# Side-chain swaps in a nanobody against a TetR/AcrR family regulator

The site on this TetR/AcrR family transcriptional regulator from Mycobacteriales posed a mixed chemical problem. A proline-rich loop lay beside helices that mingled acidic, basic and nonpolar side chains, so a binder had to cover greasy surface without leaving buried charges unpartnered. All structures were computed rather than measured, and every statement about binding is a prediction drawn from a modeled interface.

Target sequence: MVRPLKTADGNYVDPRTARSRARLIDAATSLLSSGGVGAVTIDAVTALSRVARTTLYRQFGSSTHLLAAAFEHLLPPVVAPPAGGDLRARLVDIVCRSAELIDAAPVQLTVLCWVGLGPAQLDTDHAAGVNGDNPVGAENDAVASLRAQVSNRYRQPFEDLLDSPQAKRQLGDFDTTLAITQLVGPVVFARLAGLHSLGPSELTQIVDDFLAGRKAGAEISDRSRIPARVARPEVEDPSDGQA

Starting nanobody: EVQLVESGGGVVQPGGSLRLSCAASGFTFSDYSMYWYRQAAGIERELIASISSLGFTYYVKSVKGRFTISRDNSENTMYLQMNSLRAEDTGLYYCAKLIKLPLPSIAAYYSGLFYWGQGTLVTVSS

Co-folded model of the target and the binder:
Amino acid sequence: MVRPLKTADGNYVDPRTARSRARLIDAATSLLSSGGVGAVTIDAVTALSRVARTTLYRQFGSSTHLLAAAFEHLLPPVVAPPAGGDLRARLVDIVCRSAELIDAAPVQLTVLCWVGLGPAQLDTDHAAGVNGDNPVGAENDAVASLRAQVSNRYRQPFEDLLDSPQAKRQLGDFDTTLAITQLVGPVVFARLAGLHSLGPSELTQIVDDFLAGRKAGAEISDRSRIPARVARPEVEDPSDGQA
Amino acid sequence: EVQLVESGGGVVQPGGSLRLSCAASGFTFSDYSMYWYRQAAGIERELIASISSLGFTYYVKSVKGRFTISRDNSENTMYLQMNSLRAEDTGLYYCAKLIKLPLPSIAAYYSGLFYWGQGTLVTVSS
């Protein structure tokens, strides 16, 4: 994400510094993918990257910042589709993109990304001792904060979409945490349980079941017909050109 | 098996335009999001744009409004139209697709999440 400086003096990054940074991030990324957050220790990273400990601290400041940079490097952003489009299409899009990411990652990364779909913090779980090099209390708090930040990064786009005025008009009141769980939970579970991955048609079915459940609940609660509310451009009479 | 082949790079003056293409094969192109990354000399690749299987687009701030990503699923091809090019846009441009690990995936450490193309060079110079 770093731009080459052309800002101030037009200078750019020293090539040796860039190579050292890349090696540190590659090592942290490899350790994270194979052994989770606890595997990313200063000793393991410096040994694997063959970059000196002093260089690591100079470039990142702490193991926590290195870990954050490794996550940023590994995980492309998932951003809610622009407002104003068809809600069903937007939901299918974000679920499908999330599933693509889950399918691309080792299971350990899936756990890291989605463990915090509940409360924003993961502070009460068996957060295994994350490393031996850092002060114990600060390391645990920093790791829990990092896990919460990563979880929130992937939860926030769903919240942006589900809490939007469009969603409130079309779906009524609902618990956003429950909705996220209903939409993403099957994908995470299939991955963690070693089941086959869910393709686009199955993911679309998950979204459609979610939407149908909201409509059925609204009709029962309201007991009235649903005349004009269906007229909103939610209808997916797919003129995708089907052909 | 998965192959991504970029083309369309070249040398242009500031303010100019280029159109990059990425021809894809070895997978069901229409089922996957596709990504453009850029790498300037001595720095890591950075995401610049993506397009989902449903056609929704994302752009980083530095290119939003100047670059347009698109796809043609009938031709298994993704495009990047680059307008108003600046010196800082100089670099190797890579097309990318997320990998898909088999299930259950216990087999390997995996240090990358993407299949990459070979890159196409864009040079913006006066």
């Amino acid at each position: 994400m770093v731009r080459p400086l052309k800002t101030a003096d037009g200078n750019y990054v020293d090539p040796r510094t860039a190579r050292s940074r890349a090696r540190l991030i590659d090592a942290a990324t490899s350790l994270l993918s194979s052994g989770g957050v606890g595997a990313v220790t200063i000793d393991a990273v410096t040994a694997l990257s063959r970059v000196a400990r002093t260089t690591l601290y100079r470039q990142f400041g702490s193991s926590t910042h290195l870990l954050a940079a490794a996550f940023e490097h590994l995980l492309p952003p998932v951003v809610a589709p622009p407002a104003g489009g068809d809600l069903r299409a937007r939901l299918v899009d974000i679920v499908c993109r999330s599933a693509e990411l889950i399918d691309a990652a080792p299971v350990q990364l899936t756990v890291l990304c989605w463990v915090g779909l509940g409360p924003a913090q993961l502070d009460t779980d068996h957060a295994a001792g994350v490393n031996g090099d850092n002060p114990v209390g600060a390391e645990n708090d920093a790791v829990a904060s990092l896990r919460a930040q990563v979880s929130n990064r992937y939860r926030q786009p769903f919240e942006d979409l589900l809490d939007s005025p469009q969603a409130k008009r079309q779906l009524g009141d609902f618990d956003t945490t429950l909705a996220i769980t209903q939409l993403v939970g099957p994908v995470v579970f299939a991955r963690l349980a070693g089941l086959h991955s869910l393709g686009p048609s199955e993911l679309t079915q998950i979204v459609d079941d979610f939407l149908a459940g909201r409509k059925a609940g609204a009709e029962i609660s309201d007991r009235s017909r649903i005349p004009a509310r269906v007229a909103r451009p939610e209808v997916e009479d797919p003129s995708d050109g089907q052909a | 098996e998965v192959q991504l082949v970029e083309s369309g790079g070249g040398v242009v003056q500031p303010g100019g335009s280029l159109r990059l293409s990425c021809a894809a094969s070895g997978f069901t192109f229409s089922d996957y999001s596709m990504y453009w990354y850029r790498q300037a000399a001595g720095i890591e690749r950075e995401l610049i744009a993506s397009i989902s299987s449903l056609g929704f687009t994302y752009y980083v701030k530095s290119v939003k409004g100047r670059f347009t990503i698109s796809r043609d699923n009938s031709e298994n091809t993704m495009y990047l139209q680059m307008n108003s090019l600046r010196a800082e846009d100089t670099g190797l441009y890579y097309c990318a697709k997320l990998i898909k690990l088999p299930l259950p995936s216990i087999a390997a450490y995996y240090s990358g999440l993407f299949y990459w193309g070979q890159g196409t060079l864009v040079t913006v110079s006066s």

Numbering runs sequentially along each chain rather than by an antibody scheme. Each variant was made from, and compared with, the best design up to that point, called the reference.

1. I99Y with Y109S, both in CDR3, left predicted binding about the same. Ile99 had rested on target Ala104, whereas tyrosine only grazed that residue, Glu100 and Asp103. Binder position 109 had no steady contact either way. The starting design remained the reference.

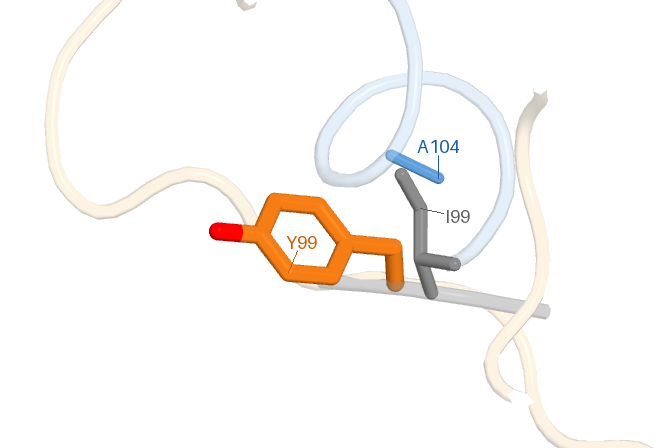
I99Y beside target Ala104, with the old side chain gray, the new one orange and target residues blue. Throughout, dashed lines are the polar contacts of just the one model drawn; the text goes by what most predictions agree on, which may be fewer bonds.

2. L98Y with L101P in CDR3 was computed to be highly unfavorable. Tyr98 kept the leucine's partners, but binder Leu101 had lain against target Ala104, Ala105 and Pro106 and made a backbone hydrogen bond with Asp103. Proline, which restricts the backbone and lacks an amide hydrogen, lost that bond and most of the packing, and the pose shifted.

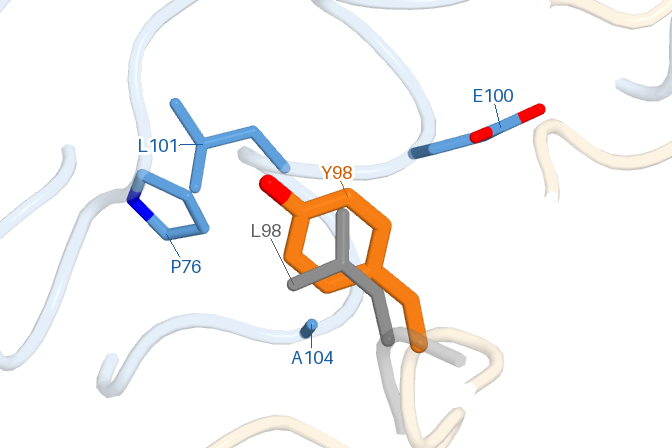
L98Y among target Pro76, Glu100, Leu101 and Ala104.

3. Y35L in CDR1 and S105E in CDR3 weakened predicted binding. Unlike the serine, Glu105 engaged the target, forming a salt bridge with Arg191 and a hydrogen bond to the Val107 backbone. However, Leu35 scarcely reached target Pro76, which the tyrosine had covered, and the binder moved. Those changes may have outweighed the new polar contacts.

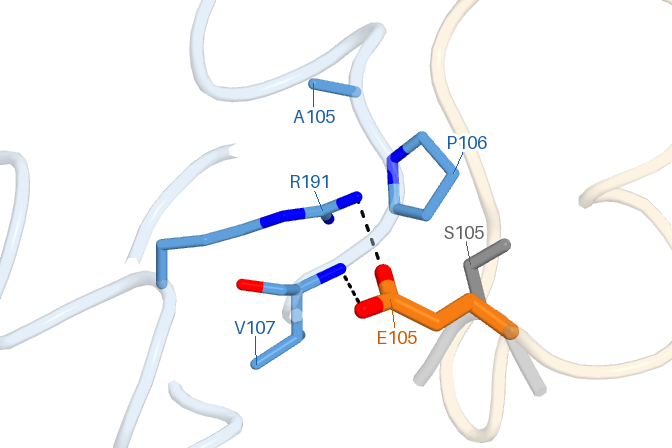
S105E near target Ala105, Pro106, Val107 and Arg191.

4. With S52P in CDR2 and L98I, predicted binding was far weaker. Ser52 had hydrogen-bonded to target Asp93, which proline's side chain cannot do, and isoleucine branches earlier than the leucine that had fitted between target Pro76 and Ala104. No reliable pose emerged, so either explanation remained an inference.

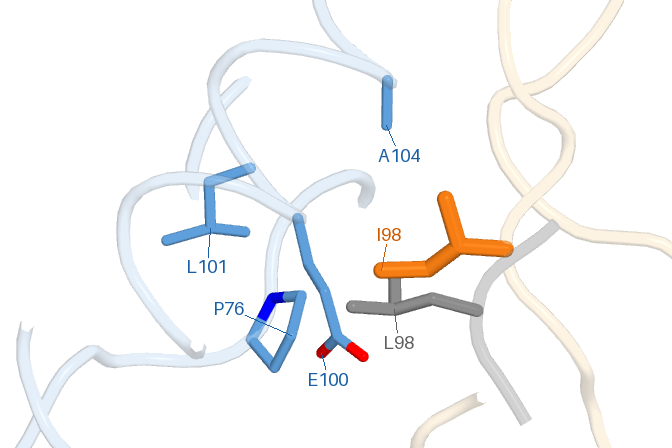
L98I with target Pro76, Glu100, Leu101 and Ala104.

5. S52N with L101Y was computed to be strongly unfavorable, and the binder could not be placed with confidence. Both swaps added bulk, possibly crowding target Asp93 and Arg97 at one spot and the stretch from Asp103 to Pro106 at the other.

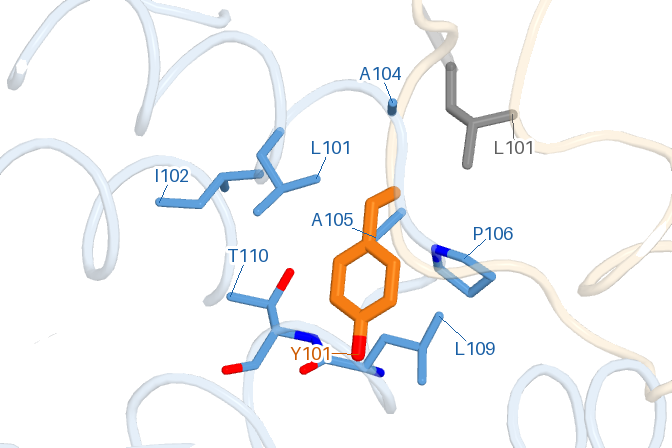
L101Y laid onto the earlier pose, near target Ala104, Ala105 and Pro106.

6. L54N in CDR2 with P104G in CDR3 strengthened predicted binding. Leu54 had pressed against target Val92 and Asp93, which asparagine only brushed, and glycine gave up the proline's contact with target Gly194. The pose shifted, bringing framework Ile43 onto target Leu5 and framework Glu46 into a hydrogen bond with the target's Ala8 backbone. A polar neighbor for the aspartate or a more flexible CDR3 may have helped, but neither swap was tested alone. This variant became the reference.

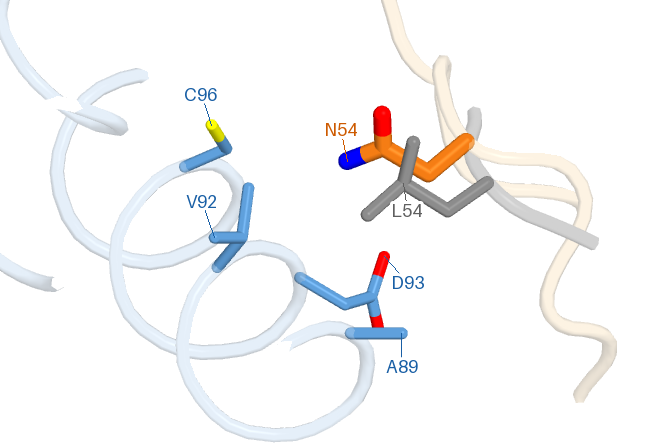
L54N beside target Ala89, Val92, Asp93 and Cys96.

7. S33L in CDR1 and S50T in CDR2 made predicted binding much weaker, leaving no trustworthy pose. Ser33 had held target Glu100 through both backbone and side-chain hydrogen bonds, while Ser50 had no steady contact. Replacing a hydroxyl with hydrocarbon next to a carboxylate was a plausible cost.

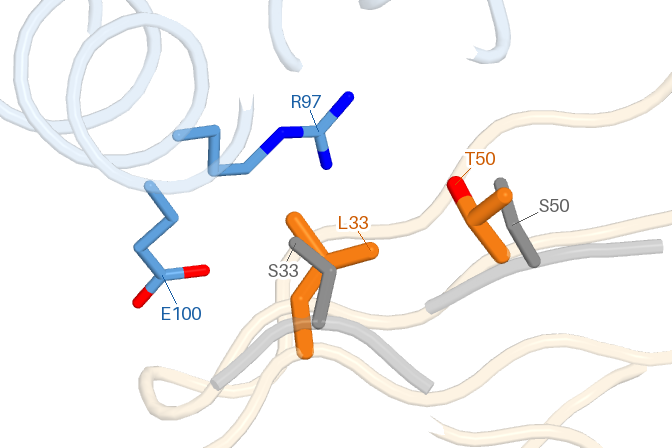
S33L and S50T near target Arg97 and Glu100.

8. After Y32K in CDR1 and L113V in CDR3, predicted binding was essentially unchanged. Lysine skimmed target Glu100 just as tyrosine had, forming no salt bridge. Valine preserved the nonpolar contacts with target Leu74 and Leu75 and added Ala104, though some other CDR3 contacts lapsed. Neither swap was carried forward.

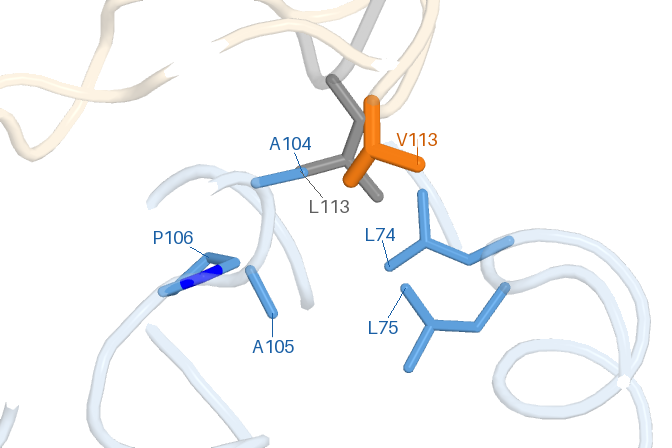
L113V with target Leu74, Leu75, Ala104, Ala105 and Pro106.

9. Y32F with S52K was computed to be very unfavorable, and its pose was uncertain. Tyr32 had made only a glancing contact. Lysine might seem suited to target Asp93, but Ser52 had also touched target Arg97, where a long cation could meet both crowding and repulsion.

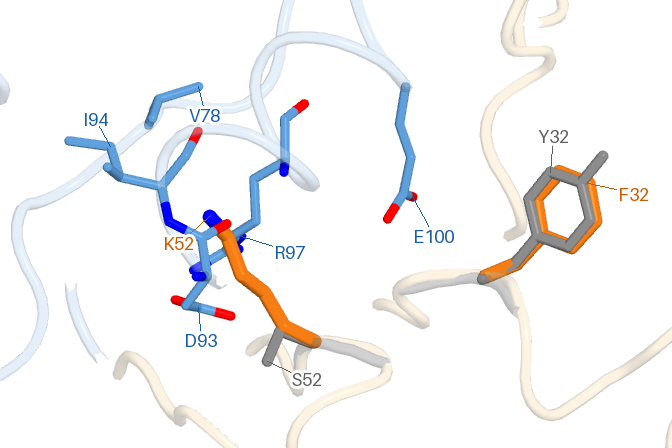
S52K and Y32F laid onto the earlier pose, near target Asp93, Arg97 and Glu100.

10. F56H in CDR2 with I99M gave far weaker predicted binding and no dependable pose. Phe56 had spread across target Pro81, Ala89, Arg90 and Asp93. The smaller, more polar histidine may have covered that patch poorly, although methionine's effect near target Ala104 could not be separated out.

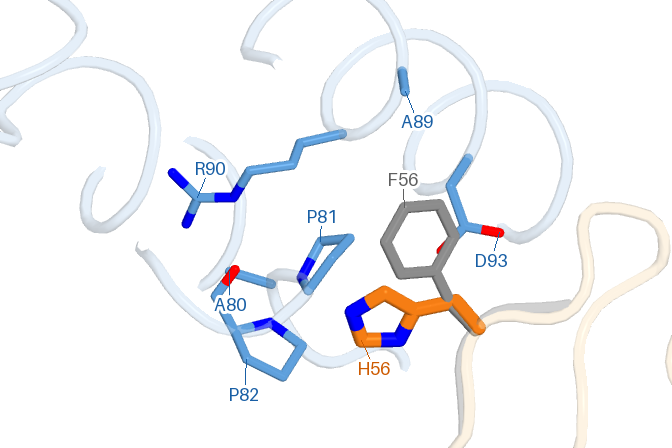
F56H laid onto the earlier pose, near target Pro81, Ala89, Arg90 and Asp93.

11. S52E with L98R was computed to be sharply unfavorable. No convincing pose was found, but the earlier contacts suggested two problems. Glutamate would face the like charge of target Asp93, and arginine would put bulk and charge between target Pro76 and Ala104, a likely penalty even with Glu100 nearby.

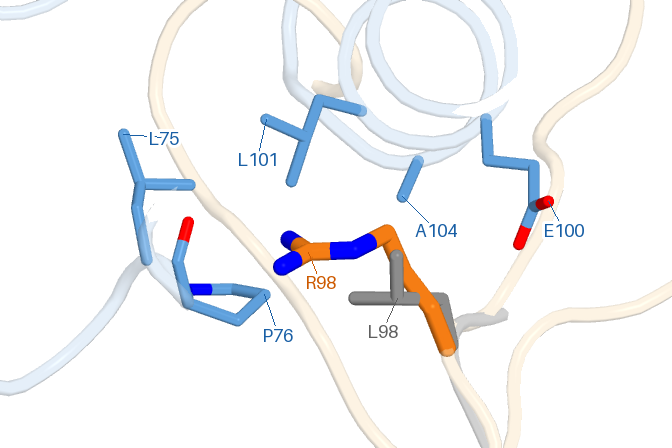
L98R laid onto the earlier pose, among target Pro76, Glu100, Leu101 and Ala104.

12. S33Q with the CDR3 swap L103A greatly weakened predicted binding. Gln33 kept the backbone bond to target Glu100 and leaned on Arg97, but lost the serine's side-chain bond. Alanine surrendered the leucine's contacts with target Leu195 and His196. The binder shifted, also losing framework contacts with target Leu5 and Ala8.

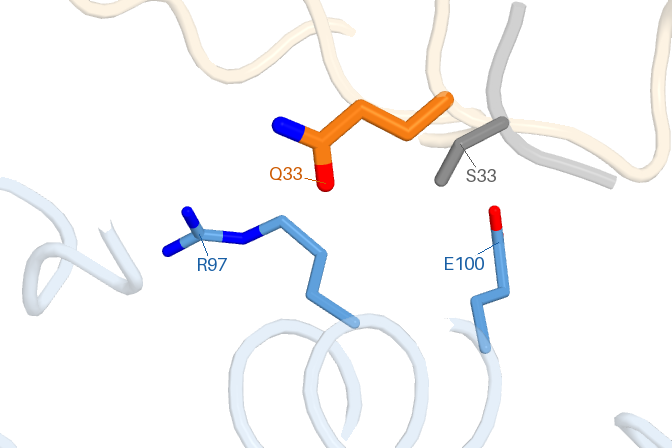
S33Q beside target Arg97 and Glu100.

13. With D31L in CDR1 and Y110V in CDR3, predicted binding was much weaker. Leu31 settled on target Pro200, which aspartate had only grazed, but valine lost the tyrosine's packing against target Leu74 and Pro106. The pose moved and other contacts with target His73 and Ala8 disappeared, so the local gain apparently did not compensate.

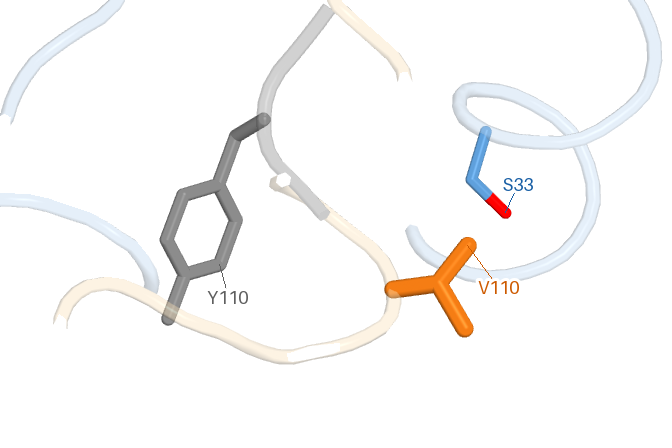
Y110V near target Ser33, with the old binder laid onto the new pose.

14. S33E with the CDR2 swap Y58V was computed to be highly unfavorable, and the placement was unresolved. Glutamate would probably repel target Glu100, the serine's former partner. Valine was probably too short to replace the ring that had lain on target Pro77 and Val79.

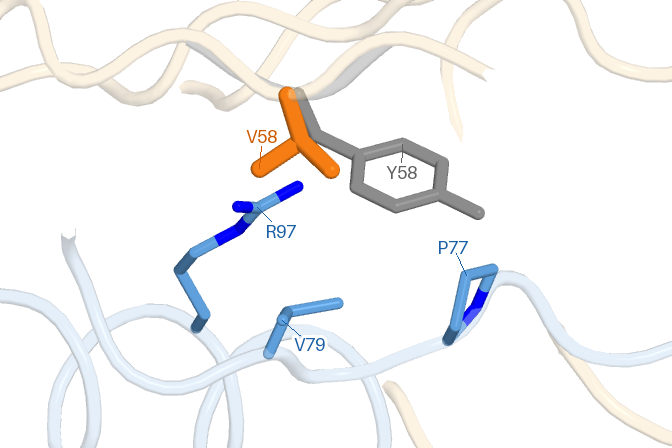
Y58V laid onto the earlier pose, near target Pro77, Val79 and Arg97.

15. N54Y with L98I left predicted binding far weaker, with no reliable pose. Tyrosine added bulk where asparagine had lightly touched target Val92, Asp93 and Cys96. L98I had also appeared in variant 4, which cast suspicion on isoleucine's shape without isolating it.

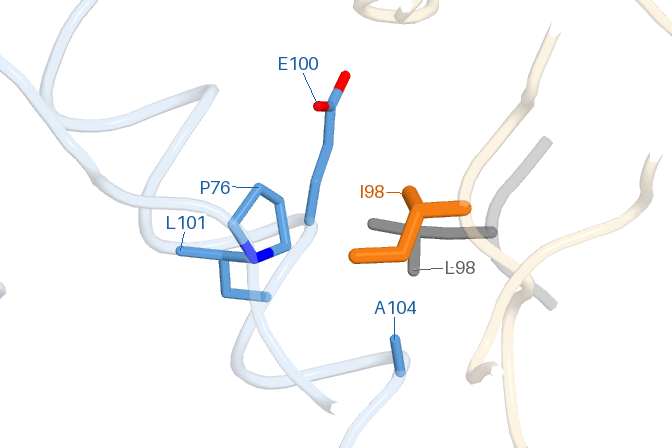
L98I beside target Pro76, Glu100, Leu101 and Ala104.

16. L101F with Y110F was computed to be very unfavorable, and no pose could be trusted. A ring at binder position 101 may have disturbed the backbone pairing with target Asp103, as tyrosine may have in variant 5. Tyr110 had shown no hydrogen bond to the target, so its contacts gave no reason to miss the hydroxyl.

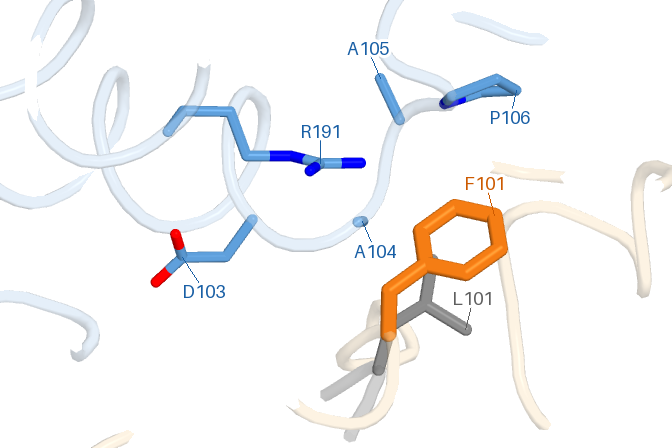
L101F among target Asp103, Ala104, Ala105, Pro106 and Arg191.

17. A107P with Y109S, both in CDR3, made predicted binding stronger. Ala107 had hardly reached target Gln108, whereas proline nestled against Leu74 and Pro106. Ser109 dropped the tyrosine's contacts with target Gly35 and Gly36. As the pose shifted, binder Tyr32 settled on target Glu100 and binder Tyr35 moved from target Pro76 to Pro77. Proline may have stiffened the loop while adding nonpolar contact. Y109S had accompanied no change in variant 1, but with another partner and pose, so the credit stayed with the pair, and both were kept.

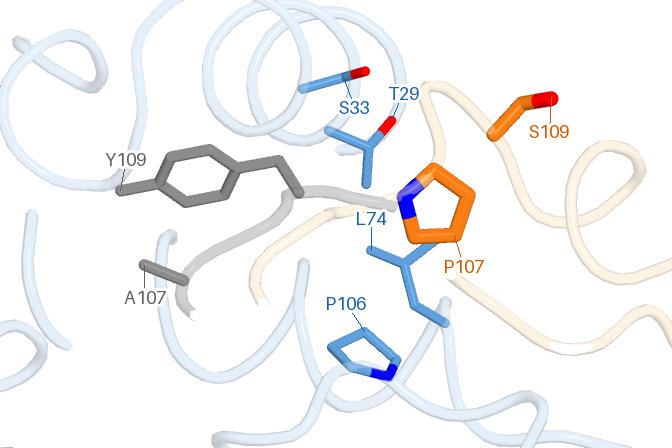
Y109S and A107P near target Thr29, Ser33, Leu74 and Pro106, with the old binder laid onto the new pose.

Variant 17 was the best overall, carrying L54N, P104G, A107P and Y109S. Its predicted binding was far stronger than that of the start, and its interface was modeled with confidence.

Final nanobody: EVQLVESGGGVVQPGGSLRLSCAASGFTFSDYSMYWYRQAAGIERELIASISSNGFTYYVKSVKGRFTISRDNSENTMYLQMNSLRAEDTGLYYCAKLIKLPLGSIPASYSGLFYWGQGTLVTVSS

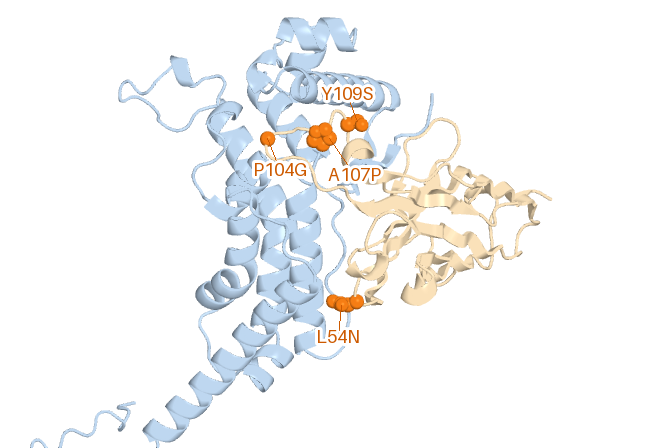
The final complex, with the target pale blue, the binder pale orange and side chains that differ from the start as orange spheres.

The predictions favored small hydroxyl side chains facing the target's acids: binder Ser33 at Glu100 and binder Ser52 at Asp93. They favored leucine at binder positions 98 and 101, flanking target Ala104, with the backbone bond to target Asp103 intact. Binder aromatics Tyr35, Phe56 and Tyr58 covered the proline-rich loop, and Tyr110 lay on the preceding helix. In the final CDR3, nonpolar Ile106, Pro107 and Leu113 covered the surface around target Leu74 and Pro106. Asn54 with Gly104, and Pro107 with Ser109, were favored as pairs.

Because every swap had a partner, the warnings for single positions remained inferences. The predictions went against bulk or charge at binder positions 33 and 52, against reshaping Leu98 or Leu101, and against shrinking the contacting aromatics, even when a new contact appeared elsewhere.